User: Which surface of the target does this nanobody cover? The target is small ribosomal subunit protein bS6 from a Chloroflexota bacterium.

Target sequence: MRDYELVLLVSPQVADEDVPGVMAKVTEYVADRGGEVGKVNPWGRRRLAYHIDDFEEATYVQANFKLDPEHTKQLVANLEISEDVIRHLLVKIDS

Starting nanobody: QVQLVESGGGLVQAGGSLRLSCAASGRTDLIDAMAWFRQAPGKEREFVAAVLDEDVTLYADSVKGRFTISRDNAKNTVFLQMNSLKPEDTAVYYCAANLGGSGTFDTDEDGYWGQGTQVTVSS

A model of the two together, with the target as the first chain:
Amino acid sequence: MRDYELVLLVSPQVADEDVPGVMAKVTEYVADRGGEVGKVNPWGRRRLAYHIDDFEEATYVQANFKLDPEHTKQLVANLEISEDVIRHLLVKIDS
Amino acid sequence: QVQLVESGGGLVQAGGSLRLSCAASGRTDLIDAMAWFRQAPGKEREFVAAVLDEDVTLYADSVKGRFTISRDNAKNTVFLQMNSLKPEDTAVYYCAANLGGSGTFDTDEDGYWGQGTQVTVSS
């Protein structure tokens, strides 16, 4: 198990009420793999300094979790195919 | 392939400041995210700060409020402004880059790393 921090940039086309569901897919994946979900912090809708895929803003959600490193590649693959997530930043905090 | 070169390390007294730079060269068009890690003697390499594009940043709790990561995409350079330095910040600081459109930094996975720059904070 290692500690991770994840920031999601959720498409502005996702309604604010649906944004928690986008992060919930991640936290459910983590729990299903025997991990531990920590804090989930909505950071709200923010303007982007640079446009991503022609979007001028995104909704930011941050989460901490513990996960076995063997499961991170599939998590990242899931994020990369999601139409709701325009960018992510996943960092291993703890070695 | 990408090459990363760190600079700006040195000896500084506690409470002082340093600014680290990391210049990327090669296939810099593929860089998605850049980060700083550090390694003290006898310890594992630990995360310090990361930036995705220019506005999405993450910091280790031990450096929040003291360190600022920034990125100049035009020059493919990432910076680490380190203020209020403490002796426990003494380490070799490594620049890292991730390619391929994902902002993932995991010390257990392959990535691009610089040679490191020594930061020593004396009391």

Advisor: It covers a face of the target's sheet and nearby loops. CDR3 runs along the strand from target His88 to Lys92, while CDR2 lies over target Val7, Tyr60 and Leu89. Numbering is sequential along each chain, with no antibody scheme. All structures and outcomes here are computed, not measured in experiments.

User: Binder Leu52, in CDR2, packs against target Arg87 and Leu89. Does the L52D variant bind less well than the starting design?

Advisor: Yes, it is predicted to bind less well, and no reliable pose emerges. A carboxylate probably suits the greasy surface of target Leu89 poorly, even with an arginine nearby.

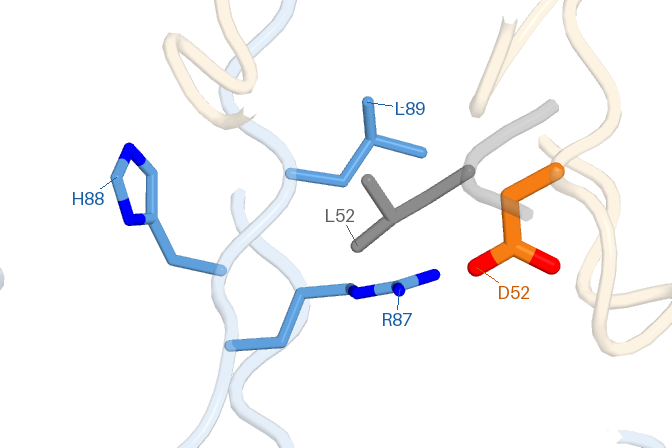
L52D near target Arg87, His88 and Leu89, with the old side chain gray, the new one orange and target residues blue. These views use one predicted model apiece and draw its polar contacts as dashes; some don't hold up in repeat predictions, and the text doesn't count them.

User: Suppose L52F, D55R and V56S were present together in CDR2. Besides Leu52's contacts, binder Asp55 grazes target Arg47 and binder Val56 rests on target Tyr60. Would this be a poorer binder?

Advisor: Yes, a poorer one by prediction, with no dependable placement. Crowding, charge repulsion or lost packing could each contribute, but the mutations cannot be separated.

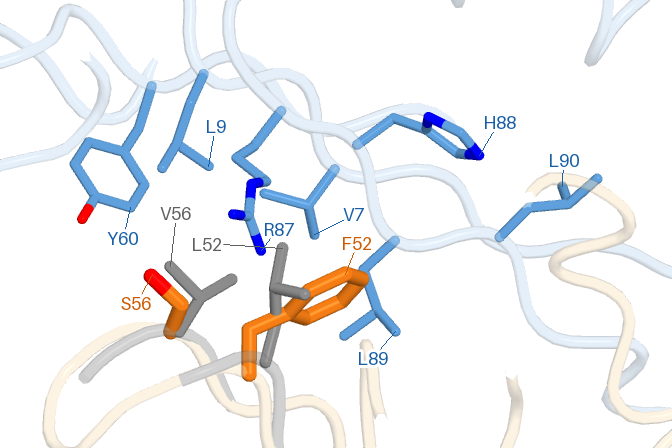
L52F and V56S laid onto the earlier pose, near target Val7, Tyr60, Arg87 and Leu89.

User: How does D55E alone alter the interaction, given that binder Asp55 only brushes target Arg47?

Advisor: The predicted interaction is essentially unaltered. Glu55 reaches target Leu48 and hydrogen-bonds to the backbone of Ala49, but these contacts may only offset the cost of ordering a longer side chain. The starting design remains the current lead.

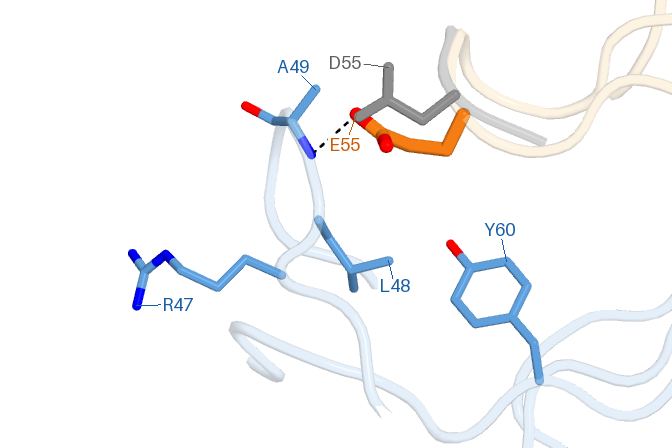
D55E beside target Arg47, Leu48, Ala49 and Tyr60.

User: Binder Leu58, in CDR2, sits on target Glu5, Val7 and Leu89. If we make L58H, do we lose affinity?

Advisor: Yes, predicted affinity falls, and the pose becomes uncertain. A flat, polar ring is probably a poor substitute for leucine on this largely aliphatic patch.

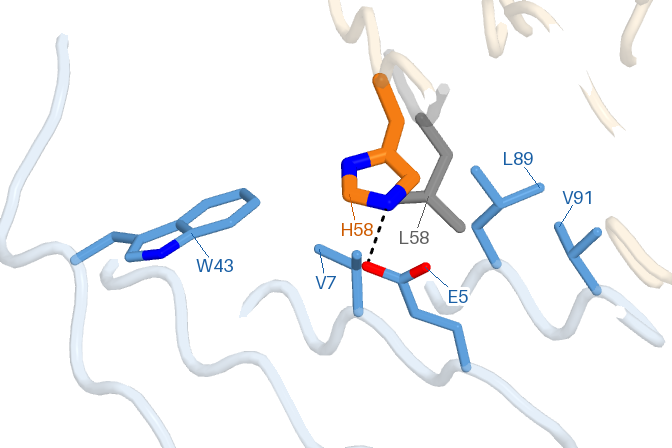
L58H among target Glu5, Val7, Leu89 and Val91.

User: Binder Gly103, in CDR3, pairs backbone to backbone with target Leu90. Would dropping G103Q from the panel mean missing a better binder?

Advisor: No, it is predicted to bind about the same. Gln103 pairs with the backbones of target His88 and Leu90, but binder Leu52 leaves target Arg87 and binder Leu58 leaves target Leu89. Gains and losses may cancel, and the mutation is not kept.

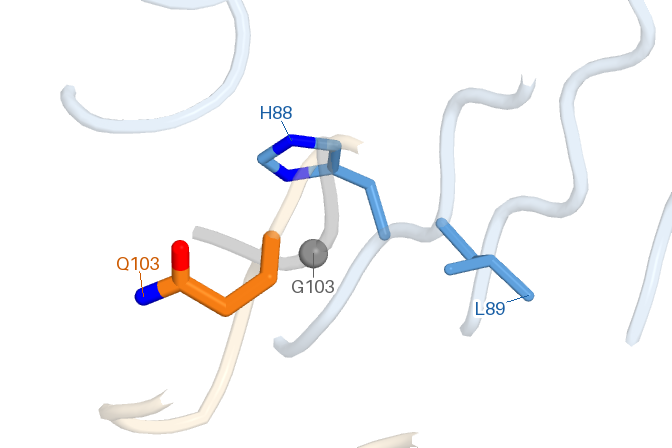
G103Q next to target His88 and Leu89.

User: Binder Asp106, in CDR3, forms a salt bridge with target Lys92. Would the D106V variant lose grip?

Advisor: No, its predicted grip tightens greatly, and it becomes the current lead. Val106 packs against target Tyr4, Leu90 and Val91, and binder Ser102 gains a hydrogen bond to the backbone of target His88. Burying this hydrophobic patch probably repays more than an exposed salt bridge, and valine also suits a strand.

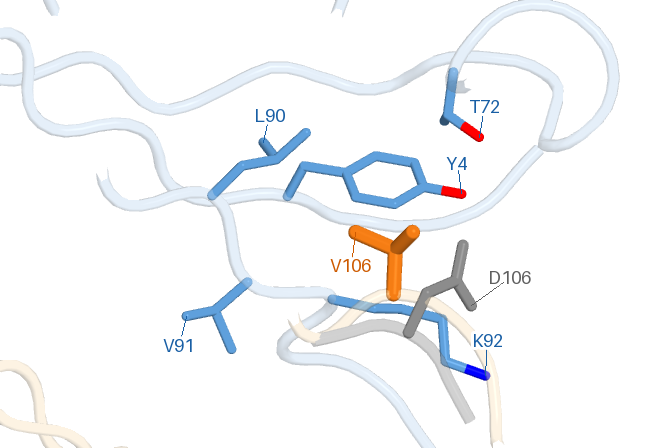
D106V with target Tyr4, Leu90, Val91 and Lys92.

User: With binder Val106 on target Tyr4, Leu90 and Val91, does V106E bind less well than the current lead?

Advisor: Yes, less well in the prediction. Glu106 hydrogen-bonds to target Tyr4 and Thr72 and touches Lys92, but gives up Leu90 and Val91. Polar contacts apparently cannot replace that nonpolar packing.

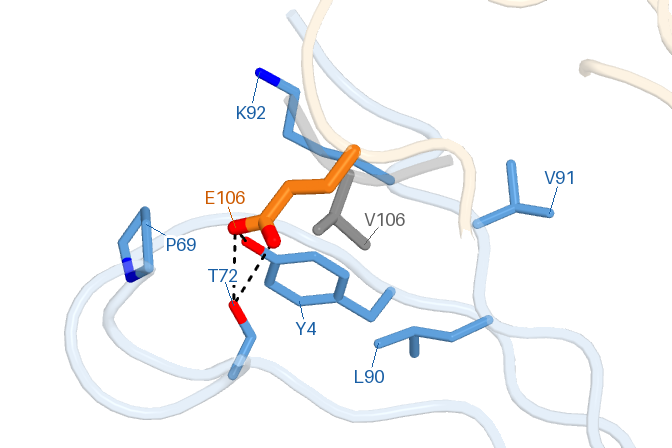
V106E with target Tyr4, Thr72, Leu90 and Lys92.

User: In the current lead, the backbone of binder Asp55 hydrogen-bonds to target Arg46. Would D55G make a poorer binder?

Advisor: Yes, a poorer one is expected. Gly55 scarcely reaches target Ala49. Binder Glu54 gains contacts, but binder Asp32 and Asp53 lose their salt bridges to target Arg87. Glycine's flexibility may let CDR2 settle less favorably.

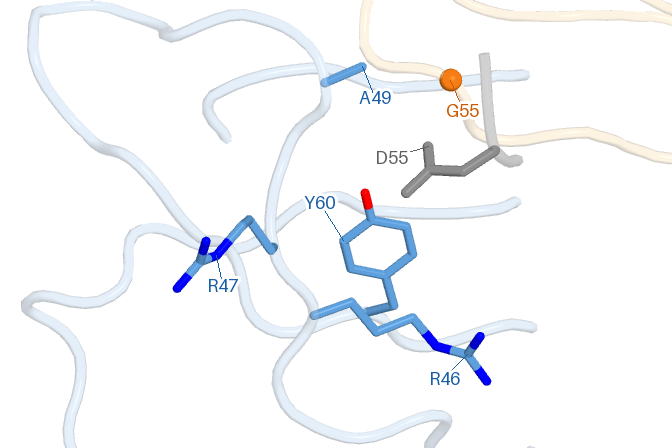
D55G near target Arg46, Arg47, Ala49 and Tyr60.

User: Binder Asp32, in CDR1, and Asp53, in CDR2, form salt bridges with target Arg87, while binder Ser102, in CDR3, hydrogen-bonds to target His88. What do D32R, D53P and S102T together do to the interaction?

Advisor: The predicted interaction is greatly diminished, with no credible pose. Removing both acids and putting an arginine near target Arg87 is a plausible cause, though no single mutation can be blamed.

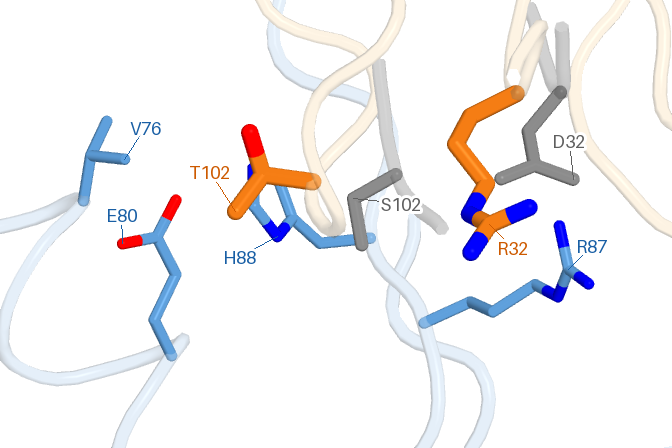
S102T and D32R laid onto the earlier pose, near target Glu80, Arg87 and His88.

User: Binder Asp53 also packs on target Tyr50. If we make D53Y alone, do we lose affinity?

Advisor: No, predicted affinity holds about level, and the current lead stays. Tyr53 still packs on target Tyr50 but has no salt bridge to Arg87, so that bridge seems dispensable.

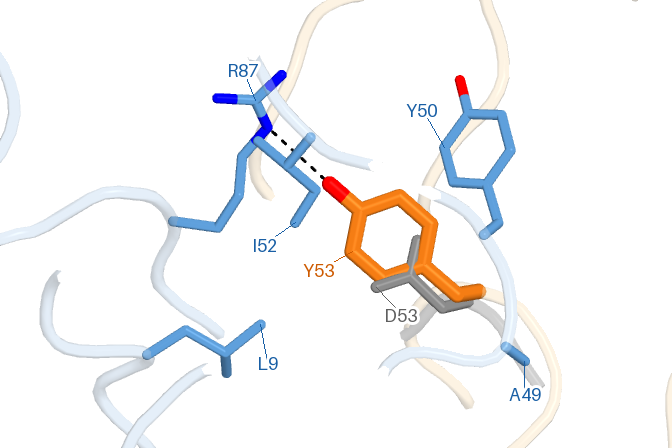
D53Y near target Ala49, Tyr50 and Arg87.

User: In the current lead, binder Gly103 pairs with the backbones of target His88 and Leu90. Would skipping G103W mean missing a better binder?

Advisor: No, predicted binding declines sharply. Trp103 packs on target Arg87 and Leu89 but loses the pairing with His88, and binder Ala50 comes off target Leu89. The bulky ring probably disrupts the close fit of the strands.

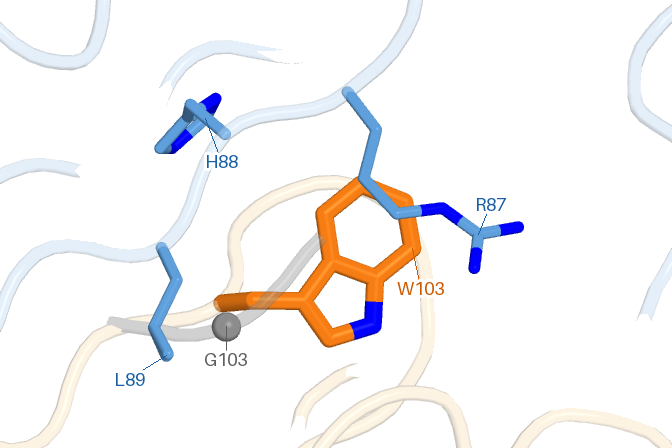
G103W against target Arg87, His88 and Leu89.

User: Would G103V, replacing that same strand-pairing glycine, loosen the grip?

Advisor: Yes, the modelled grip loosens. Val103 touches target Leu89, but its pairing with target His88 goes, as does binder Ser102's bond to that residue's backbone. Flexible glutamine was tolerated in the starting design, so the trouble may be rigid bulk close to the backbone.

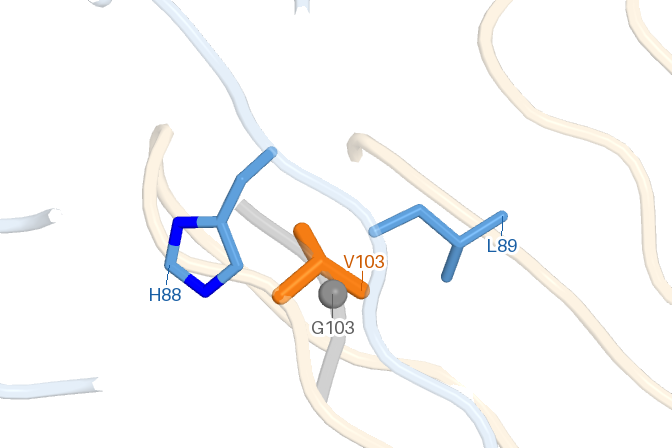
G103V next to target His88 and Leu89.

User: Binder Leu58 now packs on target Glu5, Val7, Leu89 and Val91. Does L58S bind less well?

Advisor: Yes, weaker binding is predicted. Ser58 hydrogen-bonds to target Glu5 but loses the packing, probably leaving the hydrophobic patch poorly covered.

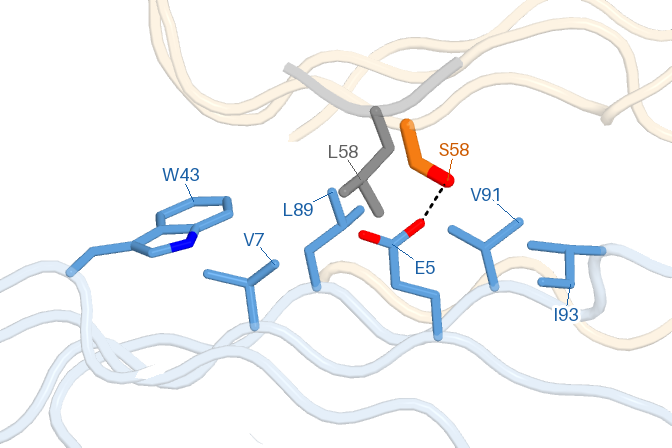
L58S among target Glu5, Val7, Leu89 and Val91.

User: Suppose V106S replaced the binder valine that rests on target Tyr4, Leu90 and Val91. Would the binder be poorer?

Advisor: Yes, the prediction is for a poorer one. Ser106 retains only target Tyr4. Since a neutral polar residue also falls short, valine's advantage probably comes from its packing as well as from removing a charge.

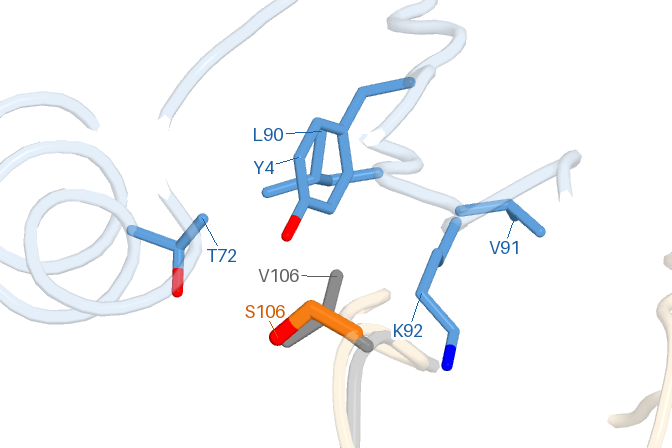
V106S with target Tyr4, Leu90 and Val91.

User: How does L58F alter the interaction, replacing the binder leucine on target Glu5, Val7, Leu89 and Val91?

Advisor: The computed interaction is diminished. Phe58 keeps target Glu5, Val7 and Leu89 but loses Val91, and contacts shift elsewhere. Taken with histidine and serine, this suggests the site needs leucine's shape as well as its hydrophobicity.

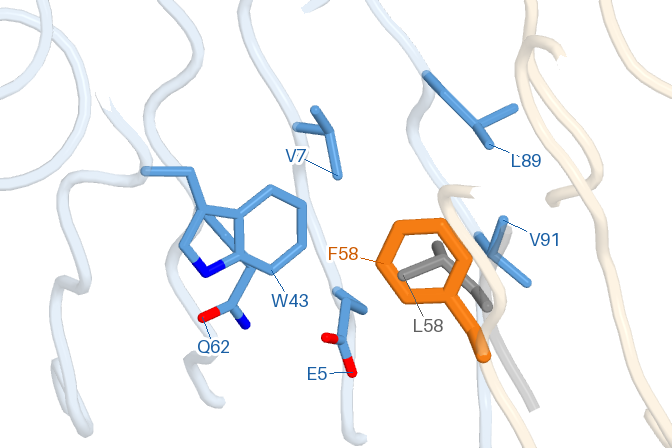
L58F among target Glu5, Val7, Trp43, Leu89 and Val91.

User: Binder Leu52 touches target Arg87 and Leu89, binder Asp53 touches target Tyr50 and Arg87, and binder Val106 covers the patch by target Tyr4. If we make L52W, D53A and V106K, do we lose affinity?

Advisor: Yes, predicted affinity falls steeply, and no trustworthy pose is found. Tryptophan may crowd the sheet, and lysine puts a charge on a nonpolar patch near target Lys92, but their shares are unknown.

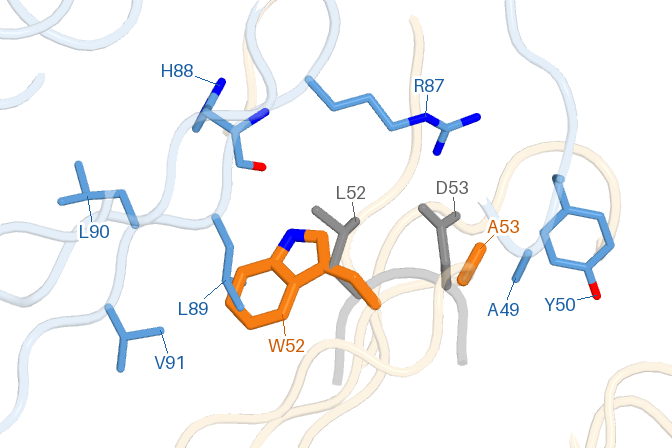
L52W and D53A laid onto the earlier pose, near target Tyr50, Arg87 and Leu89.

User: Binder Glu54, in CDR2, rests on target Ala49. Would leaving out E54P mean missing a better binder?

Advisor: Yes, it is predicted to bind better and becomes the current lead. Pro54 packs along target Leu48, Ala49 and Tyr50. Binder Asp55 gains a hydrogen bond to target Tyr60, and binder Asp53 trades its salt bridge with target Arg87 for a hydrogen bond from its backbone. Proline probably stiffens CDR2 in a shape that fits this target loop.

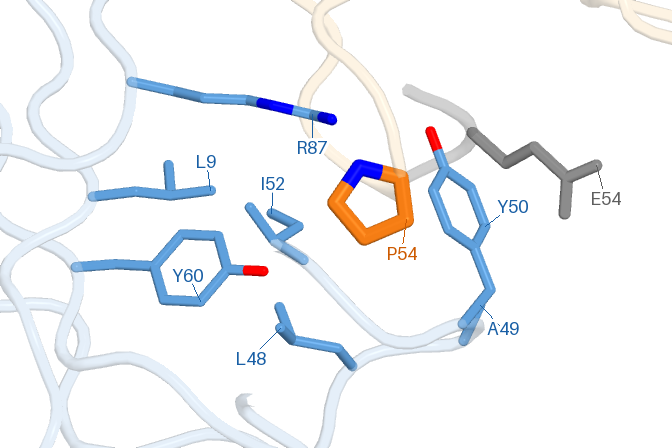
E54P beside target Leu48, Ala49, Tyr50 and Tyr60.

User: Binder Asp29 in CDR1 and Asn98 and Asp108 in CDR3 have no stable target contacts in the current lead. Would a variant with D29Y, N98S and D108E lose grip?

Advisor: No, its predicted grip tightens, so all three mutations are kept. None of the new residues touches the target steadily, while binder Leu52 loses target His88 and binder Phe105 loses target Val91. The contacts do not explain the gain, and no one mutation can be credited.

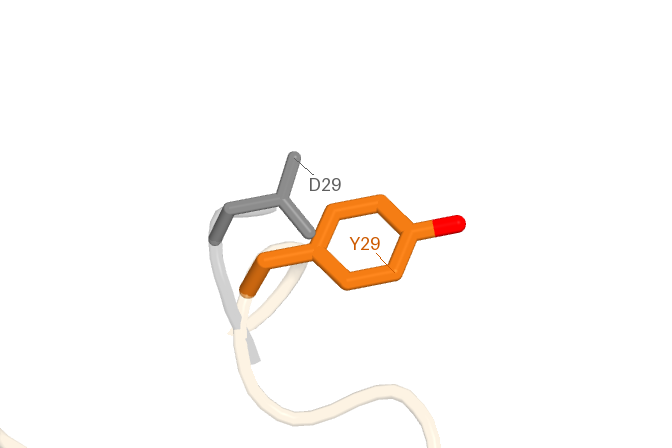
D29Y, with no target residue close enough to be drawn.

User: Which design is best overall?

Advisor: That last one, carrying D29Y, E54P, N98S, D106V and D108E. It is predicted to bind far better than the start, with a confidently modelled interface.

Final sequence: QVQLVESGGGLVQAGGSLRLSCAASGRTYLIDAMAWFRQAPGKEREFVAAVLDPDVTLYADSVKGRFTISRDNAKNTVFLQMNSLKPEDTAVYYCAASLGGSGTFVTEEDGYWGQGTQVTVSS

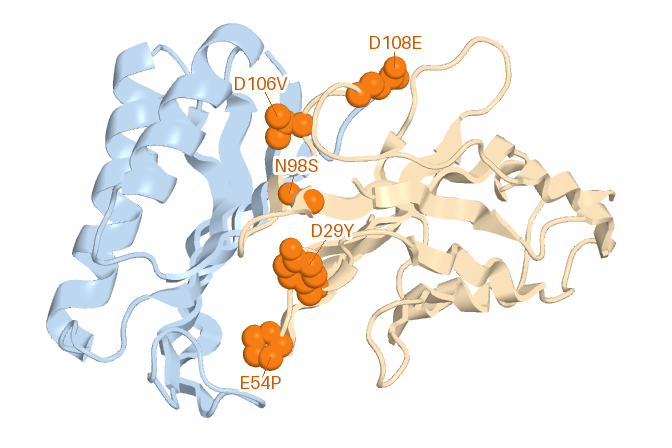
The final complex, with the target pale blue, the binder pale orange and side chains that differ from the start as orange spheres.

User: What does this target want from a binder?

Advisor: The predictions favor backbone pairing along target His88 to Lys92, supplied by binder Gly103 and Phe105, with hydrophobic packing on both sides. They favor valine at binder position 106 against target Tyr4, Leu90 and Val91, leucines at 52 and 58 over target Leu89, and proline at 54 against the loop from target Leu48 to Tyr50. Binder Asp32 keeps its salt bridge to target Arg87 and binder Ser102 its hydrogen bonding to target His88, though neither is tested alone. Binder position 53 tolerates tyrosine, and 55 tolerates glutamate.

In the binder, the predictions argue against aspartate at 52, polar or aromatic residues at 58, acidic or small polar residues at 106, glycine at 55, and valine or tryptophan at 103. On this surface they generally favor well-fitted nonpolar packing over an extra polar contact.